Q: The target is a DUF2922 domain-containing protein from Bacilli, and its sequence here may be one domain of it: MKEVLQLSFLTSASKAVHLQIQNPKQPVDPVAVNAAMDAIVGSDIFLFPTGRIIKKVAAKVNTSDTSILTLP
The binder is an antibody Fv, a heavy and a light variable domain: VH: EVQLEESGGGLVTPGGSLRLSCAASGYTINNIIMSWVRQTPEKRLEWVAFILPSVNLISYPDTVKGRFTISRDDAKNTLYLQMSSLQSEDTAMYYCTRYGDHGLDYWGRGTTLTVSS VL: QAVVTQESALTTSPGETVTLTCRSSTGTVAEDYPANWVQEKPDHLFTGLIGARGYRMAGVPVRFSGSLIGGKAALTITGAQTEDEAIYFCALTYGKEMVFGGGTKLTVL

Folding the sequences together gives this model.
Amino acid sequence: MKEVLQLSFLTSASKAVHLQIQNPKQPVDPVAVNAAMDAIVGSDIFLFPTGRIIKKVAAKVNTSDTSILTLP
Amino acid sequence: EVQLEESGGGLVTPGGSLRLSCAASGYTINNIIMSWVRQTPEKRLEWVAFILPSVNLISYPDTVKGRFTISRDDAKNTLYLQMSSLQSEDTAMYYCTRYGDHGLDYWGRGTTLTVSS
Amino acid sequence: QAVVTQESALTTSPGETVTLTCRSSTGTVAEDYPANWVQEKPDHLFTGLIGARGYRMAGVPVRFSGSLIGGKAALTITGAQTEDEAIYFCALTYGKEMVFGGGTKLTVL
Repeated sequence: MKEVLQLSFLTSASKAVHLQIQNPKQPVDPVAVNAAMDAIVGSDIFLFPTGRIIKKVAAKVNTSDTSILTLP
Repeated sequence: EVQLEESGGGLVTPGGSLRLSCAASGYTINNIIMSWVRQTPEKRLEWVAFILPSVNLISYPDTVKGRFTISRDDAKNTLYLQMSSLQSEDTAMYYCTRYGDHGLDYWGRGTTLTVSS
Repeated sequence: QAVVTQESALTTSPGETVTLTCRSSTGTVAEDYPANWVQEKPDHLFTGLIGARGYRMAGVPVRFSGSLIGGKAALTITGAQTEDEAIYFCALTYGKEMVFGGGTKLTVL
């Protein structure tokens, strides 16, 4: 099973950007996620083609699973 | 007073491994972006890694990706850099840095890594 | 691959105003751009000076200021002091990656 935590933000040009954390620490704590997103917004550490991150939008956990079929 | 103290540097042969530590004091690192930066013998600065608080969002340049692992222990107020498959190009002074008030505001004094046969 | 370019060396005198620049190979440095300025003094003493959007870090003298000039990030020292003799690095961010310039050696005579 593969899990991805996706953090979504708005840039200064009002465009959505996404940051992804592979296999996030379990359990995914919404309080810790919110604090991390606040640190990203407050630090100005990232710059995208559409500008700096100015606003939190959403956080999602996506899960996926892959099974290999054995062929006769 | 904010202080960062690196340790764990030394001499290793190519292919070897070493772990650097950075003890922080005067603040808690648990909500702060932390980073490693190195200065090569040619006096160039190279960013090595950063790690975000809480969710461990981590970024590395391609030159160290897969060989270096940044980690943090917020309970011990300590940042780590685990290095493996070391090459001569990894020879540098390694600095622990804080990415706080819109930039790299506090730096340690560095610890030296030498990779030599 | 982005390259960050700085003057290799500049010379000034005490009391003079000097400006160091930092150029991105990818084009103009925008106002939103998180440019960092860092000072290196002997022996390996690194101090953050200016953060993104010209934020002056705590304890940094007011004679240091960050700005954009002609599409480049700029560090201006207004009234240079002899203790300002140092190497000055800029760093620019591209997505989640940080790239340092080669550093400018400032001599104050």
Where does it sit?

A: On the target's helix residues A32 to S43, the strand residues L5, L19 and I21, and the loop from D44 to L47, with S12 and R52 at one edge. Most of this is greasy, but D44 and R52 add opposite charges. The heavy chain's I33, F50, L52, V55 and L57 cover the greasy part, while the light chain's D32 and R53 pair with R52 and D44. Numbers run sequentially along each chain. Both the structures and the verdicts on binding come from computer prediction; nothing here is measured.

Q: Each variant is compared with the template, the best design so far. The first is light Y33->S, in CDR-L1. What does Y33 do?

A: It has no steady contact with the target. The variant ranks about level, so the template keeps Y33. S33 only brushes L47. Losing a large aromatic side chain probably costs little where it wasn't engaged.

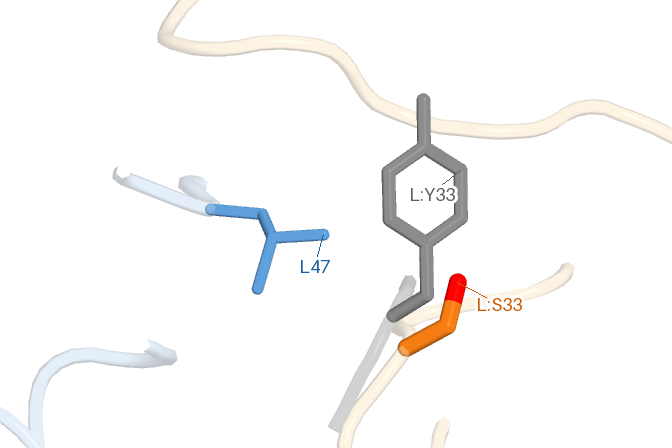
Light Y33->S, with the old side chain gray, the new one orange and the target's L47 blue. These views use one predicted model apiece and draw its polar contacts as dashes; the text counts only contacts that most of the models share.

Q: Next, two changes together: heavy I33->V in CDR-H1 and light R53->F in CDR-L2?

A: I33 rests against I45. R53 forms a salt bridge with D44 and lies along R52, despite the like charge. The variant ranks far worse and is dropped. The model can't place it reliably, so there are no new contacts to read. Phenylalanine can't replace a salt bridge, which may contribute, but the pair was tested together and neither change can be blamed alone.

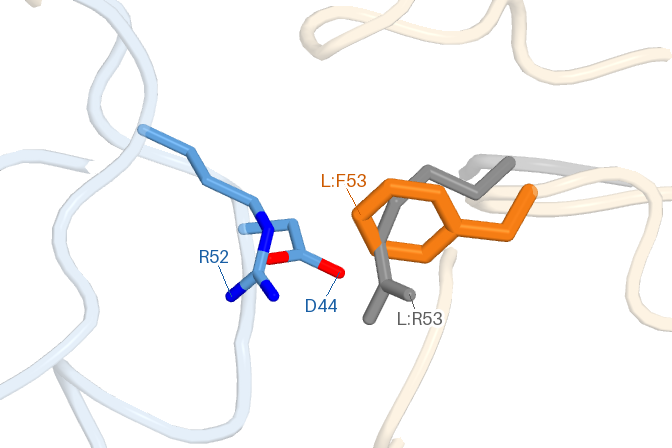
Light R53->F beside the target's D44 and R52.

Q: Heavy N31->G, in CDR-H1?

A: N31 makes no steady contact. The variant ranks better, so G31 enters the template. The glycine itself only grazes A39, and the contacts don't explain the gain.

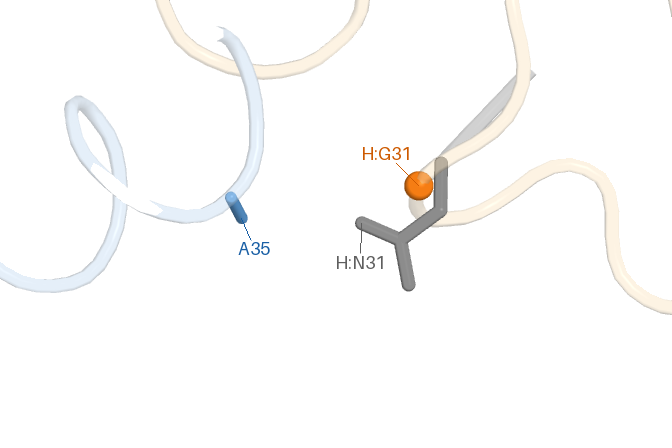
Heavy N31->G near the target's A35.

Q: Light T93->S, in CDR-L3?

A: T93 sits against F46. The variant scores about the same as the template, which keeps T93. S93 makes an H-bond to the backbone of I45. Elsewhere, heavy V55 loses L5 and heavy Y99 loses an H-bond to the backbone of D44. Both side chains are small and carry a hydroxyl, which may be why the swap is nearly neutral.

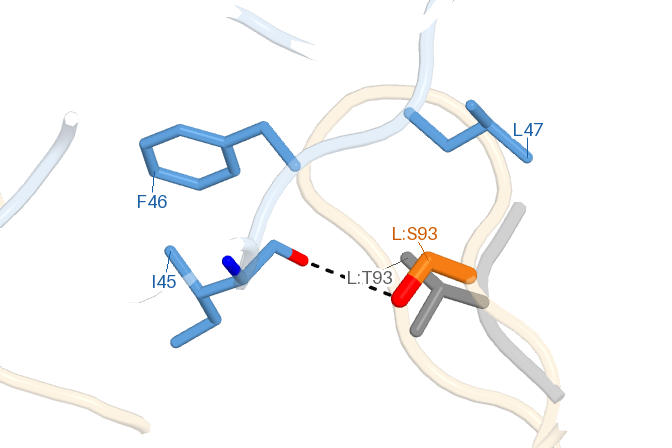
Light T93->S with the target's I45, F46 and L47.

Q: Three changes at once: heavy F50->Y, heavy H102->F and light D32->E?

A: F50 lies against I45, H102 H-bonds to D44, and D32 H-bonds to S12 while lying against R52. The variant ranks worse and is set aside. Its pose is too uncertain to show what the new residues touch. Phenylalanine can't H-bond to D44 through its side chain, a possible cost, but three changes together leave the blame unassigned.

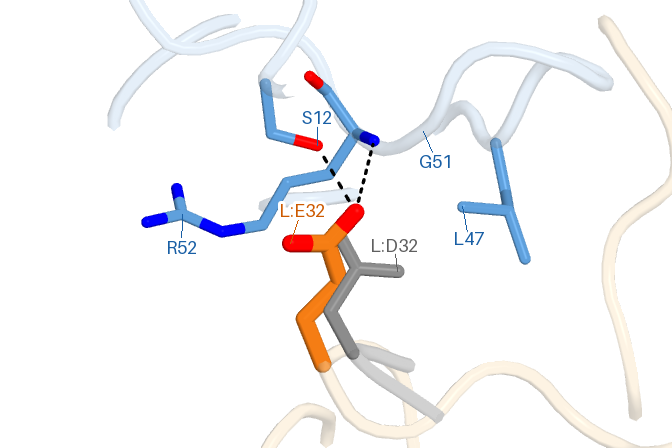
Light D32->E with the target's S12, L47, G51 and R52.

Q: Heavy P53->A, in CDR-H2?

A: P53 sits against A39. The variant is expected to help: it ranks better, and A53 joins G31 in the template. A53 itself only grazes K25. Around it, heavy N30 gains an H-bond to K25, F50 reaches F46 and L52 reaches A36, while S54, L57 and Y99 each lose a contact. With gains and losses this mixed, the contacts give no clear reason.

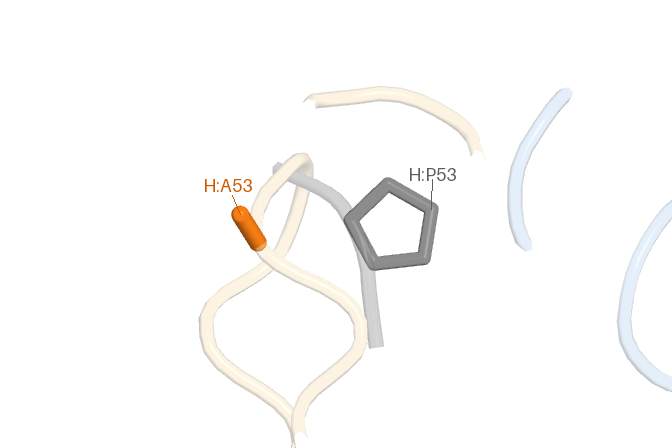
Heavy P53->A, with the old binder laid onto the new pose and no target residue close enough to be drawn.

Q: Another set of three: heavy V55->I, light Y33->S and light T93->S?

A: V55 nestles among L5, I21, V33 and A36, and its backbone H-bonds with that of K25. Y33 now touches L47; T93 touches F46 and L47 and H-bonds to the backbone of I45. The variant ranks better, and all three changes are carried forward. I55 keeps V33, A36 and the backbone H-bond, S93 keeps its H-bond, and S33 only skims L47. Each light change alone was about neutral on an earlier template, which points towards V55->I without proving it.

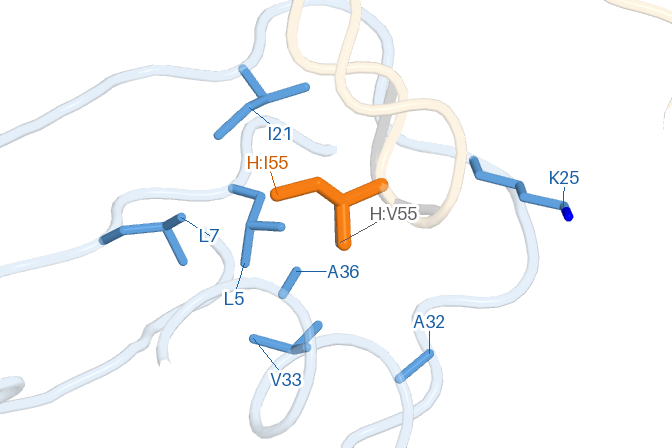
Heavy V55->I among the target's L5, L7, I21, K25, A32, V33 and A36.

Q: Heavy L57->R, in CDR-H2?

A: L57 fills a greasy spot between I21 and I40. The variant ranks far worse, so L57 stays. No dependable pose comes out of the model. The likely reason is charge: arginine is poorly suited to a place lined by isoleucines.

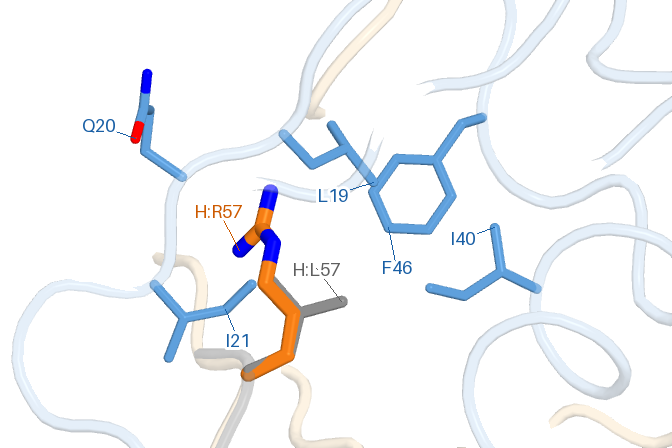
Heavy L57->R with the target's L19, Q20, I21, I40 and F46.

Q: And heavy L57->F?

A: The same leucine, against I21 and I40, is replaced by an aromatic residue. The variant ranks about even with the template, which is unchanged. F57 touches L19, I21 and F46, light S93 gains F46, and light P34 loses D44. Phenylalanine is bulkier but still greasy, which probably explains why the site tolerates it.

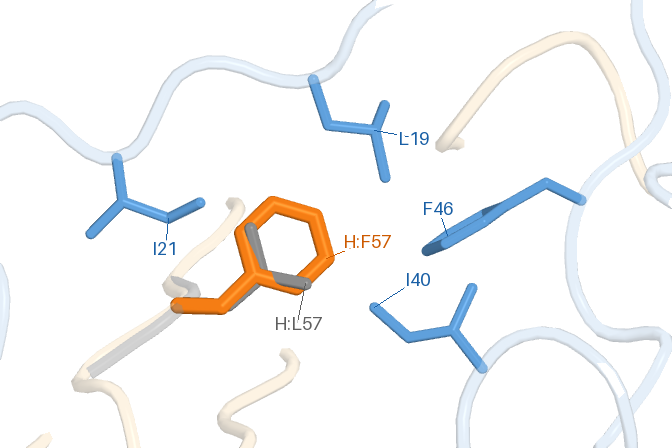
Heavy L57->F with the target's L19, I21, I40 and F46.

Q: Light P34->G, in CDR-L1?

A: P34 leans on D44 and L47. The variant shows no clear difference in rank, and the template keeps P34. G34 only skims D44, while heavy Y99 gains an H-bond to the backbone of S43. That gain may offset the lost proline contacts.

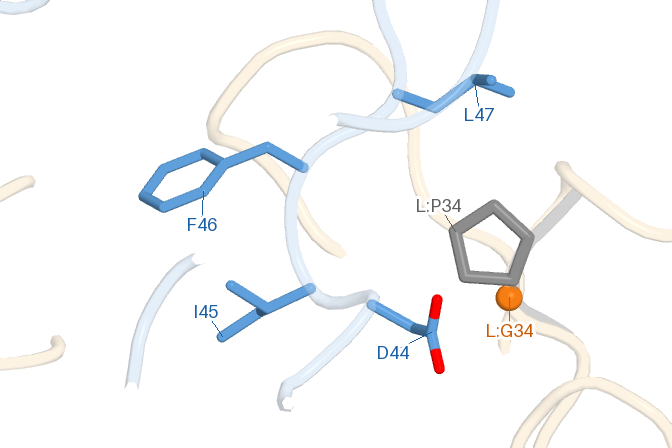
Light P34->G with the target's D44, I45, F46 and L47.

Q: Heavy L52->F, in CDR-H2?

A: L52 sits against A36 and I40 on the helix. The variant scores below the template and is dropped. F52 touches A36, A39 and I40, one residue more than before, yet I55 loses its backbone H-bond with K25 and L57 loses I40. The larger ring may fit only by disturbing its neighbours.

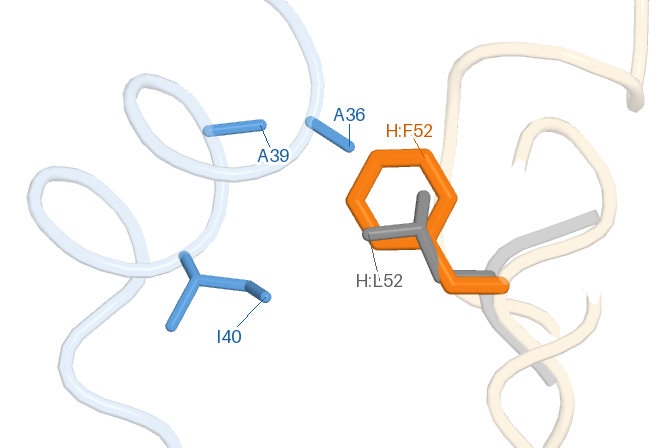
Heavy L52->F with the target's A36, A39 and I40.

Q: Heavy G31->N, which restores the starting residue, together with heavy L104->I in CDR-H3?

A: G31 just grazes A39, and L104 has no steady contact. The variant ranks better, and both changes enter the template. N31 lightly touches A32, A35, A36 and A39; I104 still touches nothing steadily. Heavy I33 gains F46, heavy G103 gains a backbone H-bond with S43, and light P34 gains I45, while Y99 loses S43. The two changes can't be separated, and N31->G alone ranked better earlier, so position 31 remains unsettled.

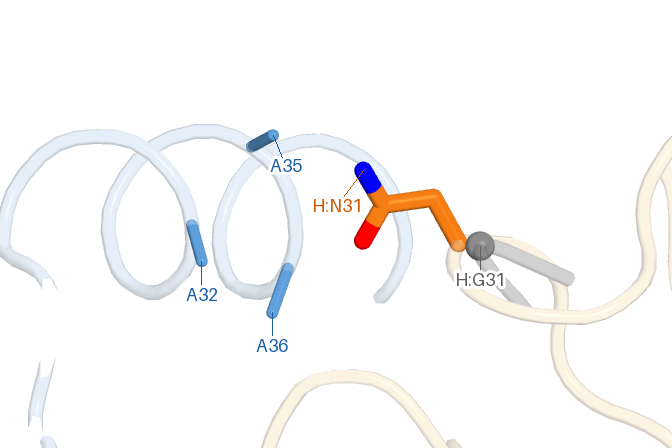
Heavy G31->N with the target's A32, A35 and A36.

Q: Heavy G100->R, heavy G103->R and light A52->D?

A: G100 brushes G42 and S43, G103 shares a backbone H-bond with S43, and A52 sits against D44. The variant ranks far worse, and none of the three is kept. R100 and R103 make only slight contact. D52 pairs with R52 but lies close to D44, and light D32 loses its own salt bridge with R52. Like charges near D44 are a plausible cost, though no single change can be held responsible.

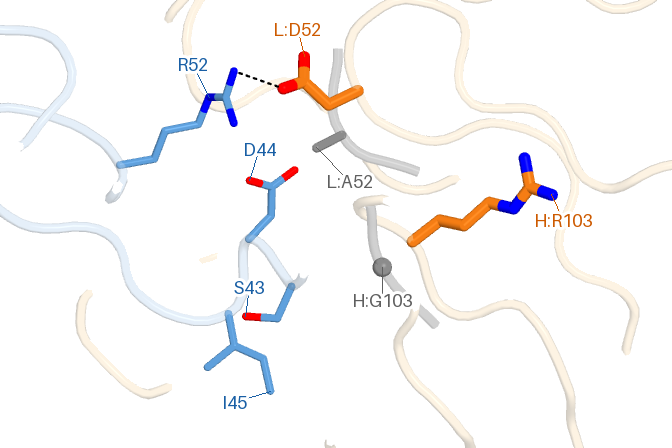
Light A52->D and heavy G103->R with the target's S43, D44, I45 and R52.

Q: Heavy N30->E, in CDR-H1?

A: N30 has no steady contact in this template. The variant ranks about equal, so N30 stays. E30 grazes K25 without forming a salt bridge. The charges are opposite, but contact this slight probably adds little.

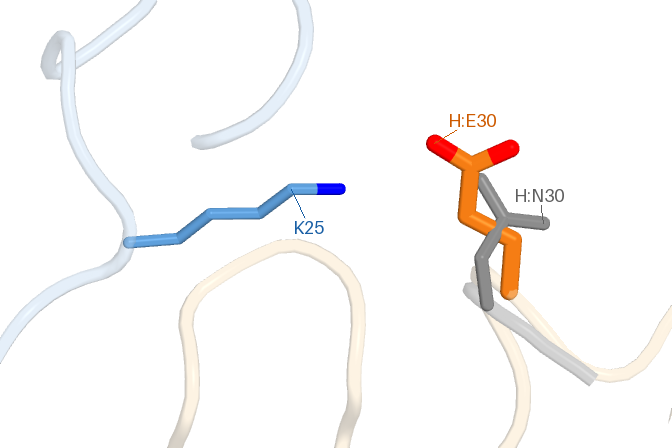
Heavy N30->E near the target's K25.

Q: Heavy N56->I, in CDR-H2?

A: N56 H-bonds to the backbone of N23 and rests against P24 and K25. The variant is expected to hurt badly, ranking far worse, and N56 is retained. I56 touches only K25. Nearby, I55 loses I21 and its backbone H-bond with K25, and light K96 loses L19. Isoleucine's side chain can't H-bond, so the polar link to N23 goes, a likely part of the cost.

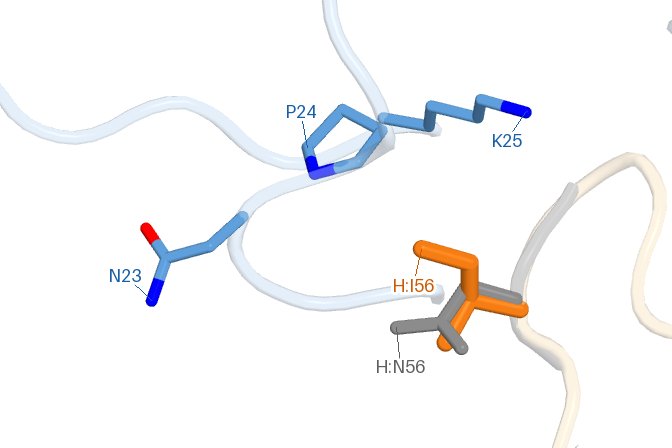
Heavy N56->I with the target's N23, P24 and K25.

Q: Heavy L52->R?

A: L52 again lies against A36 and I40. The variant ranks far worse and is rejected. R52 on the heavy chain keeps A36 but not I40. F50 gains I45, yet I33 loses F46, I55 loses L5 and L57 loses I40. A positive charge among alanines and isoleucine is the probable problem.

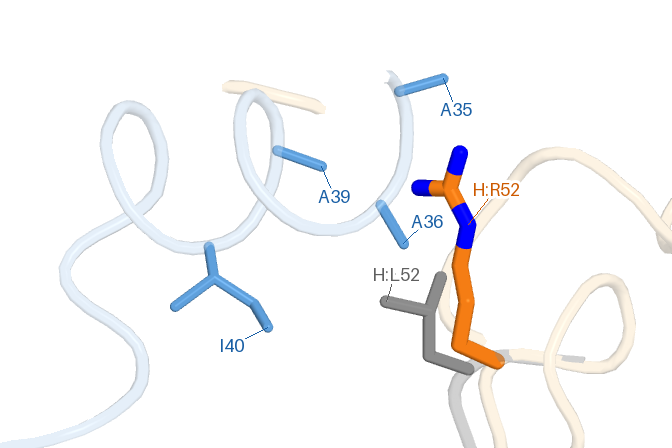
Heavy L52->R with the target's A35, A36, A39 and I40.

Q: Which design ends up best?

A: The one carrying heavy P53->A, V55->I and L104->I with light Y33->S and T93->S; heavy N31 is back to its starting residue. It ranks far better than the start, with a confidently predicted interface: VH: EVQLEESGGGLVTPGGSLRLSCAASGYTINNIIMSWVRQTPEKRLEWVAFILASINLISYPDTVKGRFTISRDDAKNTLYLQMSSLQSEDTAMYYCTRYGDHGIDYWGRGTTLTVSS VL: QAVVTQESALTTSPGETVTLTCRSSTGTVAEDSPANWVQEKPDHLFTGLIGARGYRMAGVPVRFSGSLIGGKAALTITGAQTEDEAIYFCALSYGKEMVFGGGTKLTVL

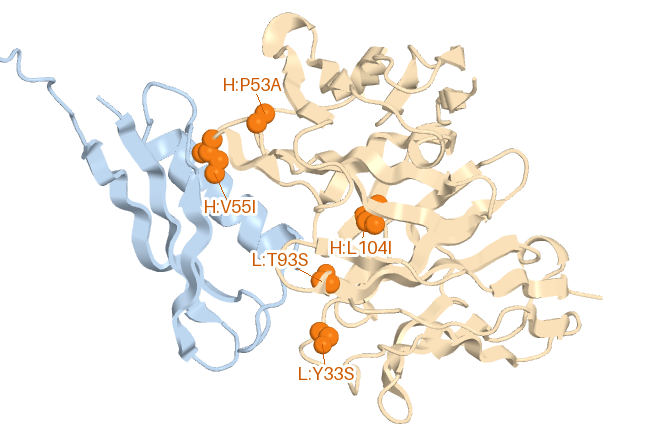
The whole final complex, target pale blue and binder pale orange, with side chains that differ from the start as orange spheres.

Q: What does this target want from a binder?

A: The predictions favor a greasy heavy-chain centre. At heavy 52, leucine beats both phenylalanine and arginine. At heavy 57, leucine and phenylalanine do about equally well, but arginine does not. Isoleucine at heavy 55 belongs to an improved set, though its own share is unproven. Alanine is favored over proline at heavy 53.

The rim needs polar partners. Heavy N56 should stay, since isoleucine there is predicted to be costly. Light D32 and R53 pair with R52 and D44, and heavy H102 H-bonds to D44; keeping them is sensible, but they were changed only in groups, so their separate worth is untested. The same doubt covers the glycines at heavy 100 and 103 and light A52.

Some positions look forgiving: light 33 and 93 accept serine, light 34 accepts glycine, and heavy 30 accepts glutamate, each with little change. Heavy 31 and 104 remain open questions. Above all, avoid placing arginine against the alanine and isoleucine surface, or giving up the polar link to N23.